Tuning a nanobody against a DUF2314 domain

The site on this DUF2314 domain-containing protein from Hyphomonas poses a mixed chemical problem. Aromatic side chains on a few strands sit beside loops rich in glutamate and proline, so a binder has to cover greasy surface while leaving carboxylates and exposed backbone with either a partner or access to water.

Target sequence: MKADRLYDAFRRRFGRWWIVPPGEDLEPGEEFTPLTHSELSRLKPGDYAYLTFKGWPKGRIYYWEHLWVRVTGIDGNAVTGELASDPDDLPQLRWRQKITFRLSDIIEFGPGMPDP

Starting nanobody (VHH): QVQLVESGGGLVQAGGSLRLSCAASESIISTYAIGWFRQAPGPEREFVATIGGFTGKLYYRNSVKGRFTISRDNAKNTVYLQMNNMKPEDTAVYYCAANSGFIGSGSVKPDYWGQGTQVTVSS

Here is the predicted structure of the unmutated complex.
């Protein structure tokens, strides 16, 4: 629709995005146990990390998205990588965009990502 | 496409046990999060339990903790939900679901759903 295209064009040019820690999207009665330091110590460059992204203005379809990021570097608790998923409702992000985040932001990780 | 097939549903008396199985048509249970949801008449579908694909991290709805156990067998491409000490409020259609990375009640819609299996707990 034309209105949808204008909204996404605005979001692409002026929109913001950020990563939120795990557990901020839980419903009452749910528990999320974050990955432990021991589990996270196995993360290495080339692995894929699953993160929660939010944006402003709000998405037309989703309030937030979980997206995979391919890890390219790790420095203490700071992680750098490249966006490996195509967002459905975050036009301000693009494939292969550089993403900086923290180990504590990671919901899930492994040597590959599921094929979308 | 990935297909998920549930089995193991049925009728059980309160306090009894059932084990549900979710077999995947492809070898995805080590890379996808696999979870169980249930839907009773009237209420919305609710999250029950999940197991993370790569990490195997376990996640439970509080009302089933200590009674239900989720597990997986990678060789069989199957995830299990062991339901013990069952109560009438556990009566529902149970659905297996798969998603890249994470499943919970507040998550985005899962990528794949099974057809569901009826579980009925008589008092």
């Amino acid at each position: 629709m034309k209105a949808d295209r204008l909204y996404d064009a605005f979001r692409r040019r002026f929109g913001r995005w950020w990563i939120v820690p795990p557990g901020e999207d839980l419903e009452p009665g749910e528990e999320f146990t974050p990955l432990t330091h021991s589990e996270l110590s196995r993360l290495k460059p080339g692995d894929y990390a699953y993160l929660t992204f939010k944006g402003w203005p709000k998405g037309r379809i989703y309030y937030w998205e979980h997206l995979w990021v391919r890890v390219t570097g790790i420095d203490g608790n700071a992680v750098t990588g490249e966006l490996a998923s195509d967002p459905d409702d975050l036009p301000q992000l693009r494939w292969r965009q550089k993403i900086t985040f923290r180990l504590s932001d990671i919901i899930e990780f492994g040597p590959g990502m599921p094929d979308p | 496409q990935v297909q998920l097939v549930e089995s193991g549903g049925g009728l059980v008396q309160a306090g009894g046990s059932l084990r549900l199985s979710c077999a995947a048509s492809e070898s995805i249970i080590s890379t996808y999060a696999i979870g169980w949801f249930r839907q009773a008449p009237g209420p919305e579908r609710e999250f029950v339990a999940t197991i993370g694909g790569f990490t195997g991290k376990l996640y439970y709805r509080n009302s089933v903790k200590g009674r239900f156990t989720i597990s997986r067998d990678n060789a069989k491409n199957t995830v299990y939900l062991q339901m013990n000490n069952m109560k009438p409020e556990d009566t529902a259609v149970y659905y297996c679901a798969a998603n890249s990375g994470f499943i919970g009640s507040g998550s985005v819609k899962p990528d794949y759903w099974g057809q569901g299996t009826q579980v009925t707990v008589s008092s």

All the structures here, and every call on whether a change strengthens, weakens or preserves binding, come from computation rather than measurement. Numbering runs sequentially along each chain, with no antibody scheme applied.

In the starting model, the nanobody's CDR2 lies along the target's strand around Glu108, CDR3 meets the target's aromatics and acidic loop, and CDR1 reaches its C-terminal tail. Each mutant is built on, and compared with, the best design so far, which I call the working design.

1. First up is Y59F, in CDR2. Predicted call: it reduces binding. The binder's Tyr59 rests against the target's Phe32, and with phenylalanine there the model no longer settles on a reliable complex. Only a hydroxyl is removed, and it has no evident hydrogen bond to the target, so the contacts don't explain this, though a polar tip may suit the location. Tyr59 stays.

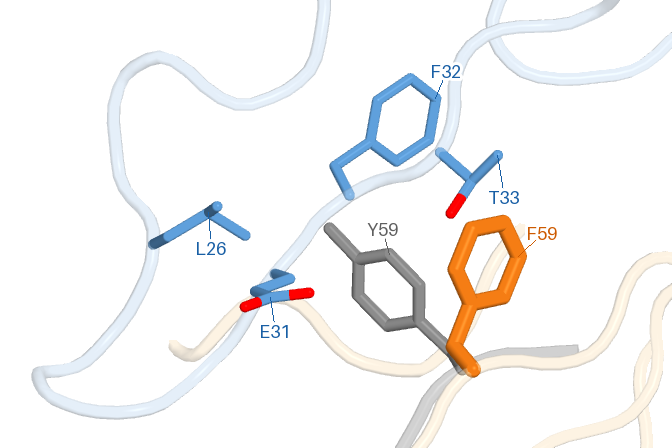
Y59F near the target's Glu31, Phe32 and Thr33, with the old side chain gray, the new one orange and target residues blue. These views use one predicted model apiece and draw its polar contacts as dashes; the text follows the consensus of the predictions, so the two can differ.

2. G104A, in CDR3, is predicted to make the nanobody bind about the same. Gly104 only grazes the target's Glu30, and alanine adds faint contact with Leu26, Glu31 and Phe32. Elsewhere the binder's Ser107 gains a hydrogen bond to the target's Asp25 backbone, while its Tyr32 loses one to the Asp115 backbone. A methyl seems to fit without contributing much, and it is not kept.

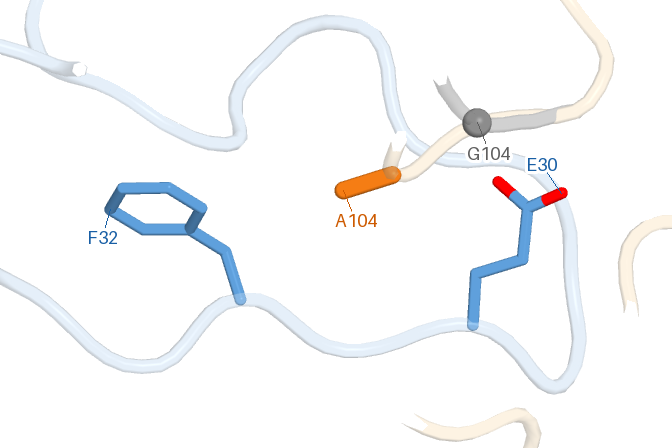
G104A beside the target's Glu30 and Phe32.

3. Under Y59Q, predicted affinity goes up by a large margin. Glutamine keeps the contact that tyrosine has with the target's Phe32, extends it to Thr33 and hydrogen-bonds to the Thr33 backbone. The binder's nearby Lys57 also settles against the target's Glu39. The likely advantage is that glutamine's methylenes can lie on the ring while its amide satisfies exposed loop backbone. Y59Q enters the working design.

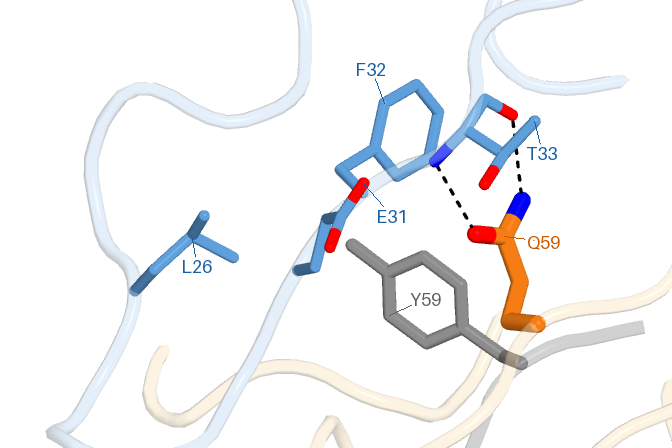
Y59Q with the target's Leu26, Glu31, Phe32 and Thr33.

4. With S27Q, in CDR1, the modelled binder holds the target less firmly. Neither serine nor glutamine keeps up any contact with the target in this comparison, so the interface offers no explanation. An effect on the shape of CDR1 is possible, but that is a guess. Ser27 stays.

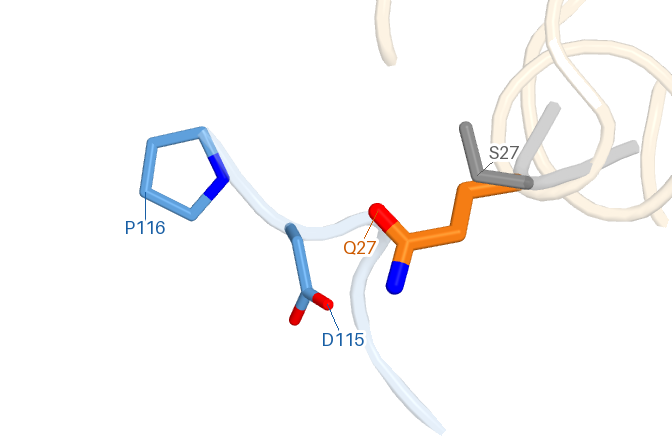
S27Q and the target's Asp115 and Pro116.

5. In the S100L variant, predicted recognition of the target is far poorer than in the working design. At this CDR3 position, both residues make a backbone hydrogen bond to the target's Tyr50 and touch Pro114. The losses are elsewhere: the binder's Phe54 comes off the target's Gly112 and Pro114, and framework Asn62 trades contact with Gly29 for Glu31. I infer that leucine's bulk disturbs the seating of Phe54, so serine is retained.

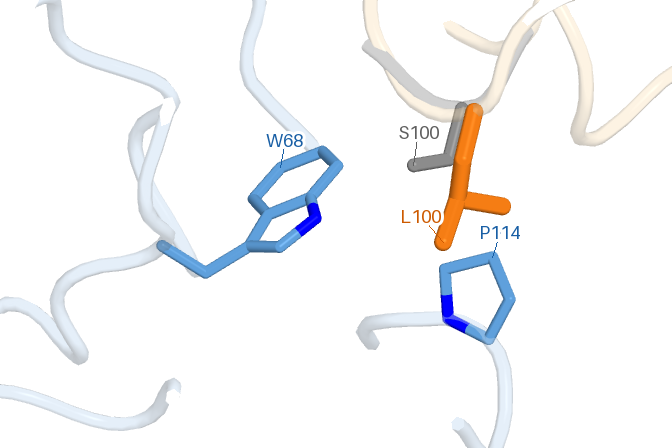
S100L next to the target's Trp68 and Pro114.

6. What F102Y produces, in the prediction, is essentially unaltered binding. Either ring at this CDR3 position sits against the target's Phe32, Tyr50 and Ile107. This hydrophobic patch appears to tolerate the hydroxyl without giving it a hydrogen bond. The working design keeps Phe102.

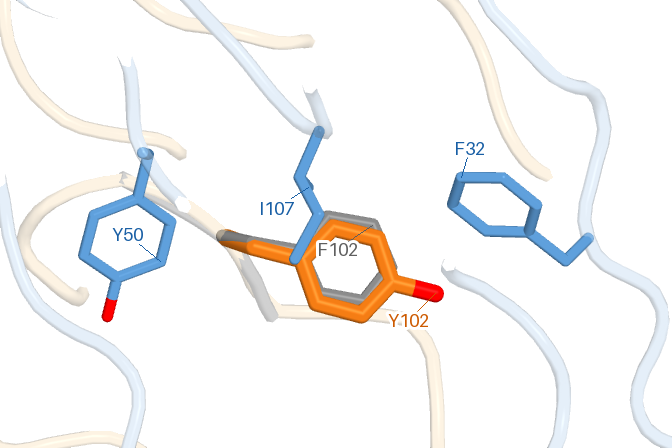
F102Y among the target's Phe32, Tyr50 and Ile107.

7. Next is V108T, in CDR3. Predicted call: it reduces binding. The binder's Val108 leans on the target's His66, and threonine replaces that contact with a hydrogen bond to the same residue. The two side chains are nearly the same shape, which points to polarity as the cause. A hydroxyl must give up water to make that bond, and may gain less than the methyl did. Valine stays.

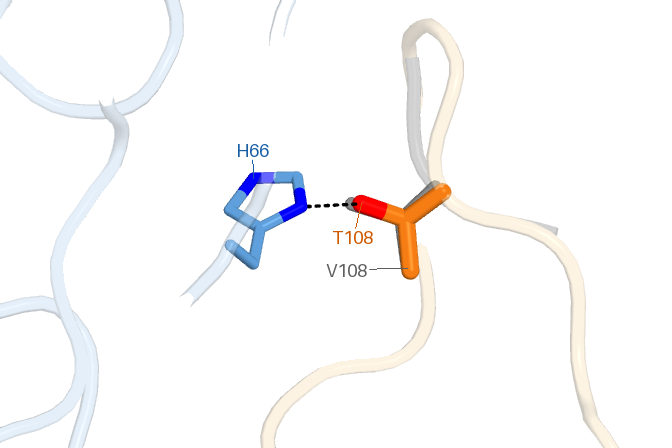
V108T beside the target's His66.

8. T31R in CDR1 together with K57R in CDR2 is predicted to make the nanobody bind far worse. No dependable complex emerges. Beforehand, the binder's Thr31 just brushes the target's Pro114, while Lys57 lies along Thr33 and Leu35, hydrogen-bonds to the Pro34 backbone and forms a salt bridge with Glu39. Arginine keeps lysine's charge, but its broad guanidinium might not reproduce that fit. Either change could be responsible, and both are dropped.

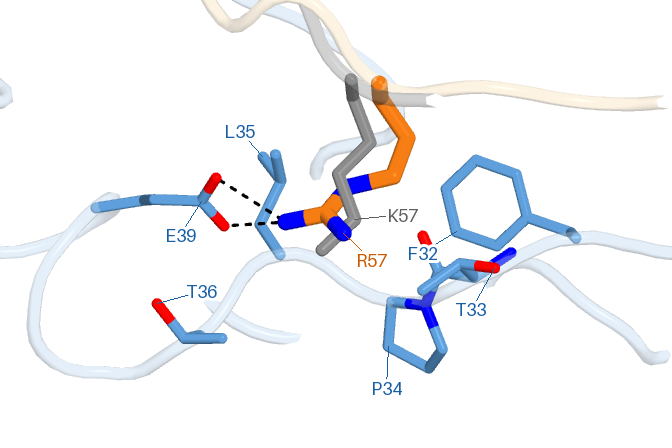
K57R, from the double mutant, with the target's Thr33, Pro34, Leu35 and Glu39.

9. Under G52K, in CDR2, predicted affinity goes down sharply. Gly52 makes glancing contact with the target's Glu108, so a salt bridge might seem available, yet the lysine mutant has no convincing bound arrangement. There is probably too little room for a long side chain where CDR2 approaches the strand. The change is discarded.

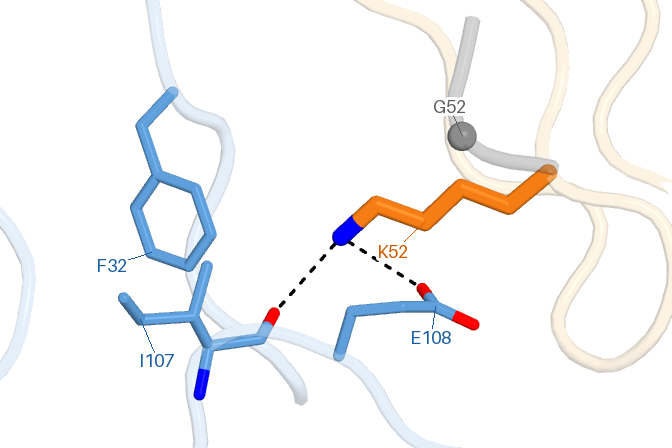
G52K near the target's Phe32, Ile107 and Glu108.

10. With S107F, in CDR3, the modelled binder holds the target less firmly. The binder's Ser107 touches the target's Trp64, whereas phenylalanine lies against Pro22, Phe32 and Ile107. The binder's Asn62 moves from Gly29 to a hydrogen bond with Glu31, and Ser105 leans on Glu30, but Ser100 loses its backbone bond to the target's Tyr50. The ring seems to find its hydrophobic partners at the expense of CDR3's existing fit. Serine stays.

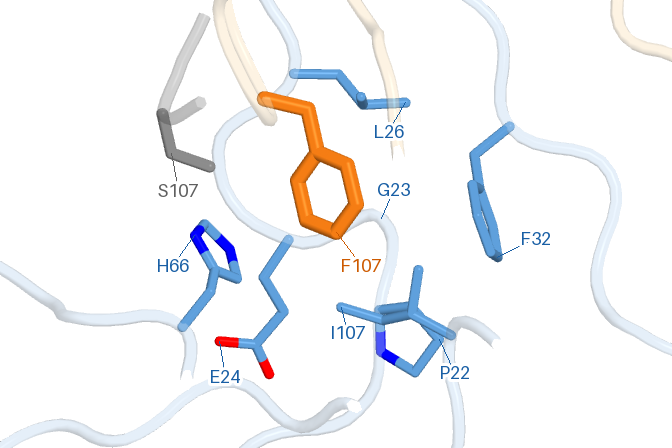
S107F with the target's Pro22, Phe32, His66 and Ile107.

11. In the G101L variant, predicted recognition is far poorer than in the working design. Gly101, in CDR3, skims the target's Tyr50, Trp68, Glu108 and Pro114. Leucine presses against Tyr50, Ile107 and Glu108 and makes a backbone hydrogen bond to His66, but the nanobody shifts on the target. Although the binder's Asn99, Ile103 and Ser107 find new contacts, its Phe54 loses Trp68, Gly112 and the backbone bond to Glu108. Leucine probably acts as a wedge, and it is not kept.

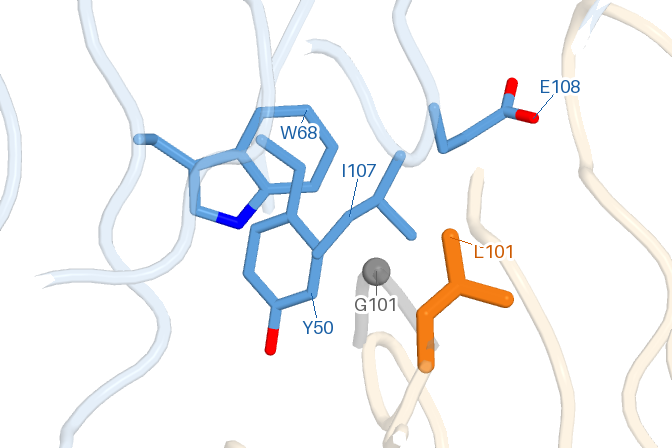
G101L against the target's Tyr50, Trp68, Ile107 and Glu108.

12. What G104K produces is much weaker predicted binding. Where glycine grazes the target's Glu30, lysine strays lightly across Pro22, Leu26, Glu30, Trp64 and His66 without forming a salt bridge. The binder's Ser105 gains contact with Glu30, but Lys57 loses its close packing with Glu39, and Arg61 and Asn62 lift off Gly29. Since alanine is tolerated, length or unpaired charge is the likelier problem than the loss of glycine itself. Gly104 stays.

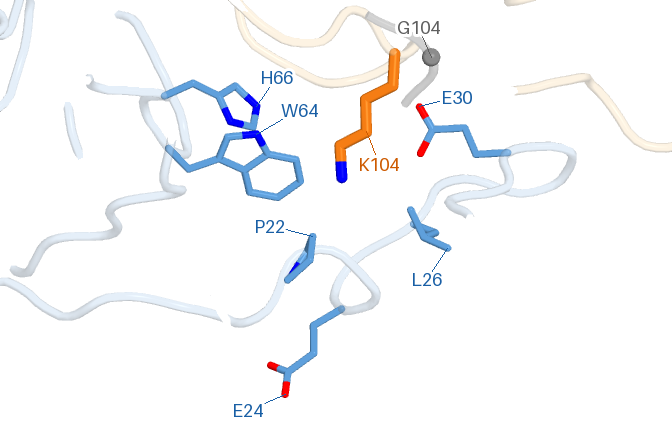
G104K amid the target's Leu26, Glu30, Trp64 and His66.

13. Now T55K, in CDR2. Predicted call: it greatly reduces binding. The binder's Thr55 nestles against the target's Leu35, Glu108 and Phe109, and hydrogen-bonds to Glu108 through both backbone and side chain. With lysine, the model cannot place the nanobody with any certainty. Opposite charge is apparently no substitute for a short side chain holding a hydroxyl at the right distance. Threonine is retained.

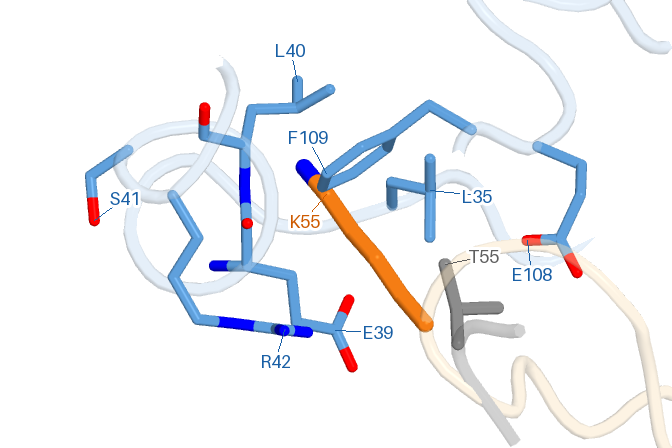
T55K laid onto the earlier design's pose, near the target's Leu35, Glu39, Glu108 and Phe109.

14. G52A is predicted to make the nanobody bind better. Alanine, like glycine, only brushes the target's Glu108, so no new contact accounts for the gain. A methyl could steady the CDR2 backbone or fill a small gap, and either would be consistent with lysine being too large here. G52A joins Y59Q in the working design.

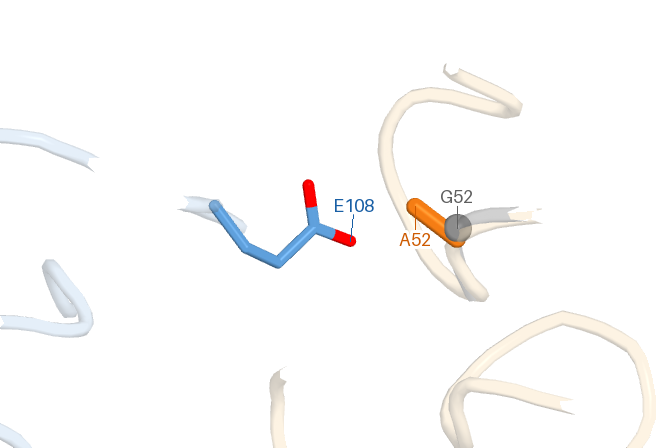
G52A beside the target's Glu108.

15. Under F102Y combined with G106S, both in CDR3, predicted affinity goes up. Tyr102 keeps the target's Phe32, Tyr50 and Ile107 and also reaches His66. Ser106 preserves glycine's backbone hydrogen bond to the target's Glu30 and adds one from its hydroxyl, a natural partner for a carboxylate. F102Y alone was neutral, which hints that serine matters, but that comparison preceded G52A and G106S is never tried alone. Both changes are carried forward, with the credit left to the pair.

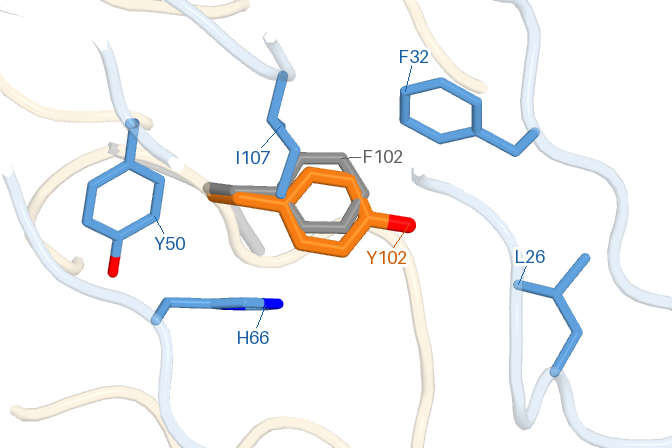
F102Y, from the double mutant, with the target's Phe32, Tyr50, His66 and Ile107.

16. With Y32H, in CDR1, the modelled binder holds the target about as firmly. The binder's Tyr32 covers the target's Pro114 and Pro116, while the smaller histidine reaches only Pro114. The binder's Ser27 and Ile28 also let go of Pro116. That suggests the very end of the target's tail contributes little. With nothing gained, tyrosine stays.

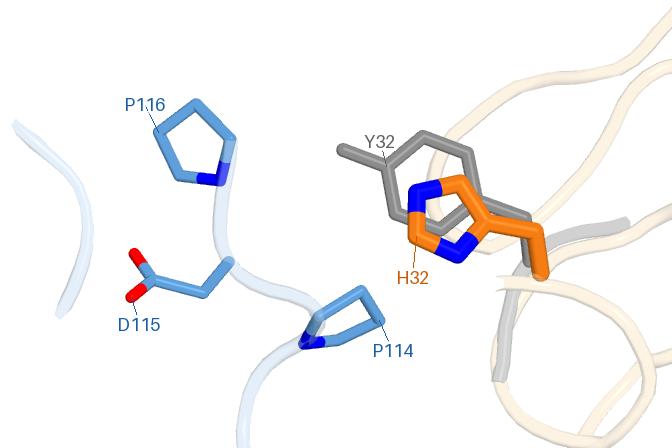
Y32H by the target's Pro114, Asp115 and Pro116.

17. In the V108N variant, predicted recognition is poorer than in the working design. The binder's Val108 now rests on the target's Trp64, and asparagine gives that up for a hydrogen bond to His66. This echoes threonine: both polar replacements find the histidine and both lose ground, so nonpolar contact appears to be worth more here. Valine is retained.

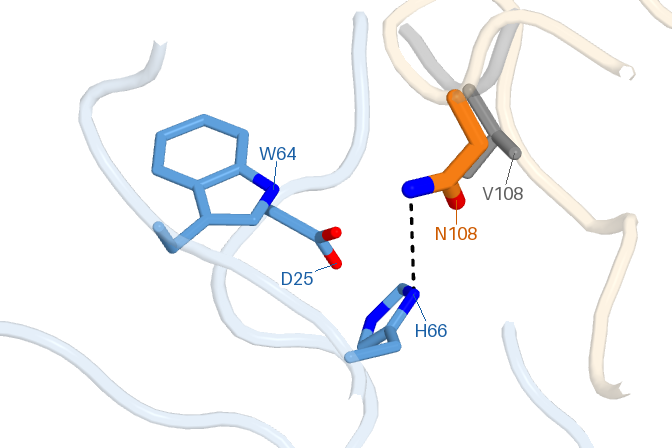
V108N near the target's Asp25, Trp64 and His66.

18. What Q59S produces is weaker predicted binding. Serine only skims the target's Glu31 and Thr33, losing glutamine's contact with Phe32 and its hydrogen bond to the Thr33 backbone. The binder's Val108 also comes off Trp64. Taken with tyrosine and phenylalanine, this suggests that position 59 needs both reach and a well-placed polar end. Glutamine stays.

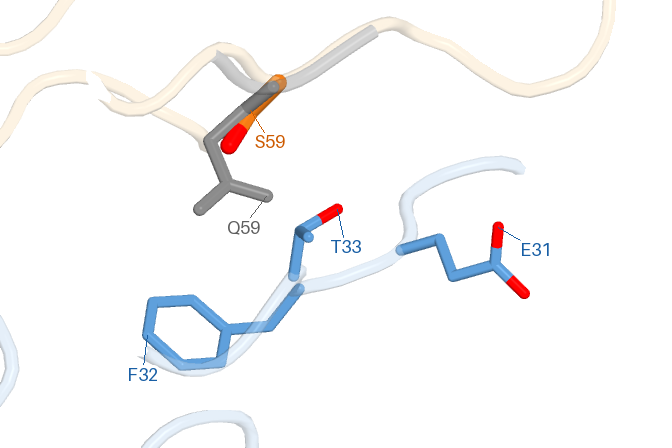
Q59S with the target's Glu31, Phe32 and Thr33.

19. Here the change is G101R. Predicted call: it greatly reduces binding. Glycine lies in light contact with the target's Tyr50, Trp68 and Glu108, and arginine yields no trustworthy complex despite the nearby carboxylate. With leucine also faring so badly, lack of space is the simplest reading. Gly101 stays.

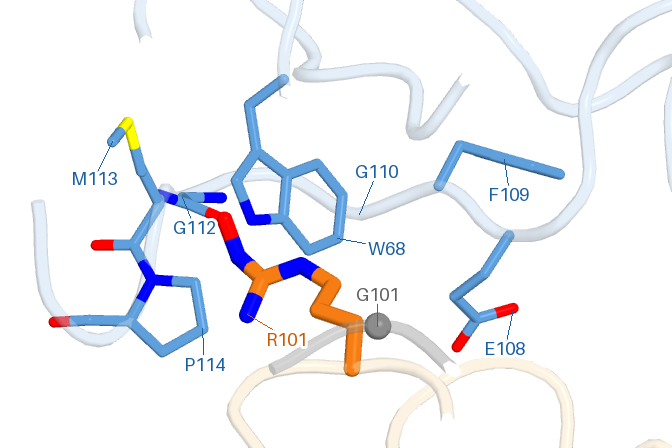
G101R near the target's Trp68, Glu108 and Pro114.

The best design overall carries G52A, Y59Q, F102Y and G106S. It is predicted to bind far better than the starting nanobody, and its interface is modelled with confidence.

Final sequence: QVQLVESGGGLVQAGGSLRLSCAASESIISTYAIGWFRQAPGPEREFVATIAGFTGKLQYRNSVKGRFTISRDNAKNTVYLQMNNMKPEDTAVYYCAANSGYIGSSSVKPDYWGQGTQVTVSS

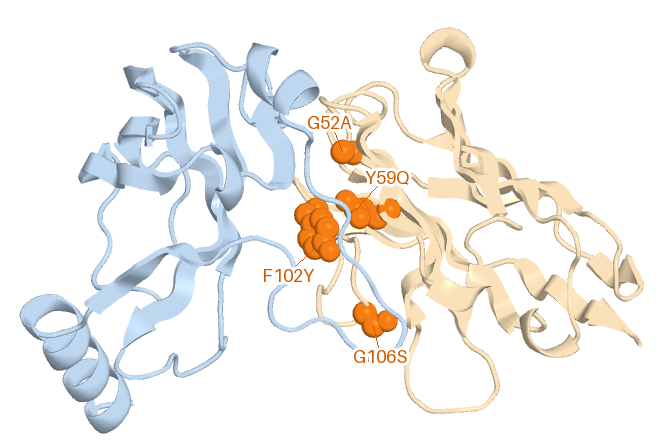
The final complex, with the target pale blue, the binder pale orange and side chains that differ from the start as orange spheres.

So what does this target want? The predictions favor a close fit of CDR2 to the strand around the target's Glu108, which takes hydrogen bonds from the binder's Gly53, Phe54 and Thr55. Phe54, never varied here, spreads over the target's Trp68 and the stretch from Glu108 to Pro114, and mutants that unseat it fare badly. Around it, the favored choices are alanine at 52, threonine at 55, lysine at 57 facing the target's Glu39, and glutamine at 59 to reach Phe32 and the Thr33 backbone.

In CDR3, the predictions favor serine at 100, glycine at 101, an aromatic ring at 102 over the target's Phe32, Tyr50 and Ile107, small residues at 104 and 107, and nonpolar valine at 108. Serines at 105 and 106 supply hydrogen bonds to the target's Glu30. The framework also takes part, with the binder's Asn62 on the target's Gly29 and Lys65 paired with Glu31, while contact with the tip of the tail appears dispensable.

The changes to avoid are bulk at the binder's small interface positions, polar swaps for its Val108, and long cations added just because the surface is acidic. Every mutant that introduces lysine or arginine is predicted to bind far worse. The modelled gains come from modest changes that preserve the pose and, in the clearest case, add a hydrogen bond without giving up packing.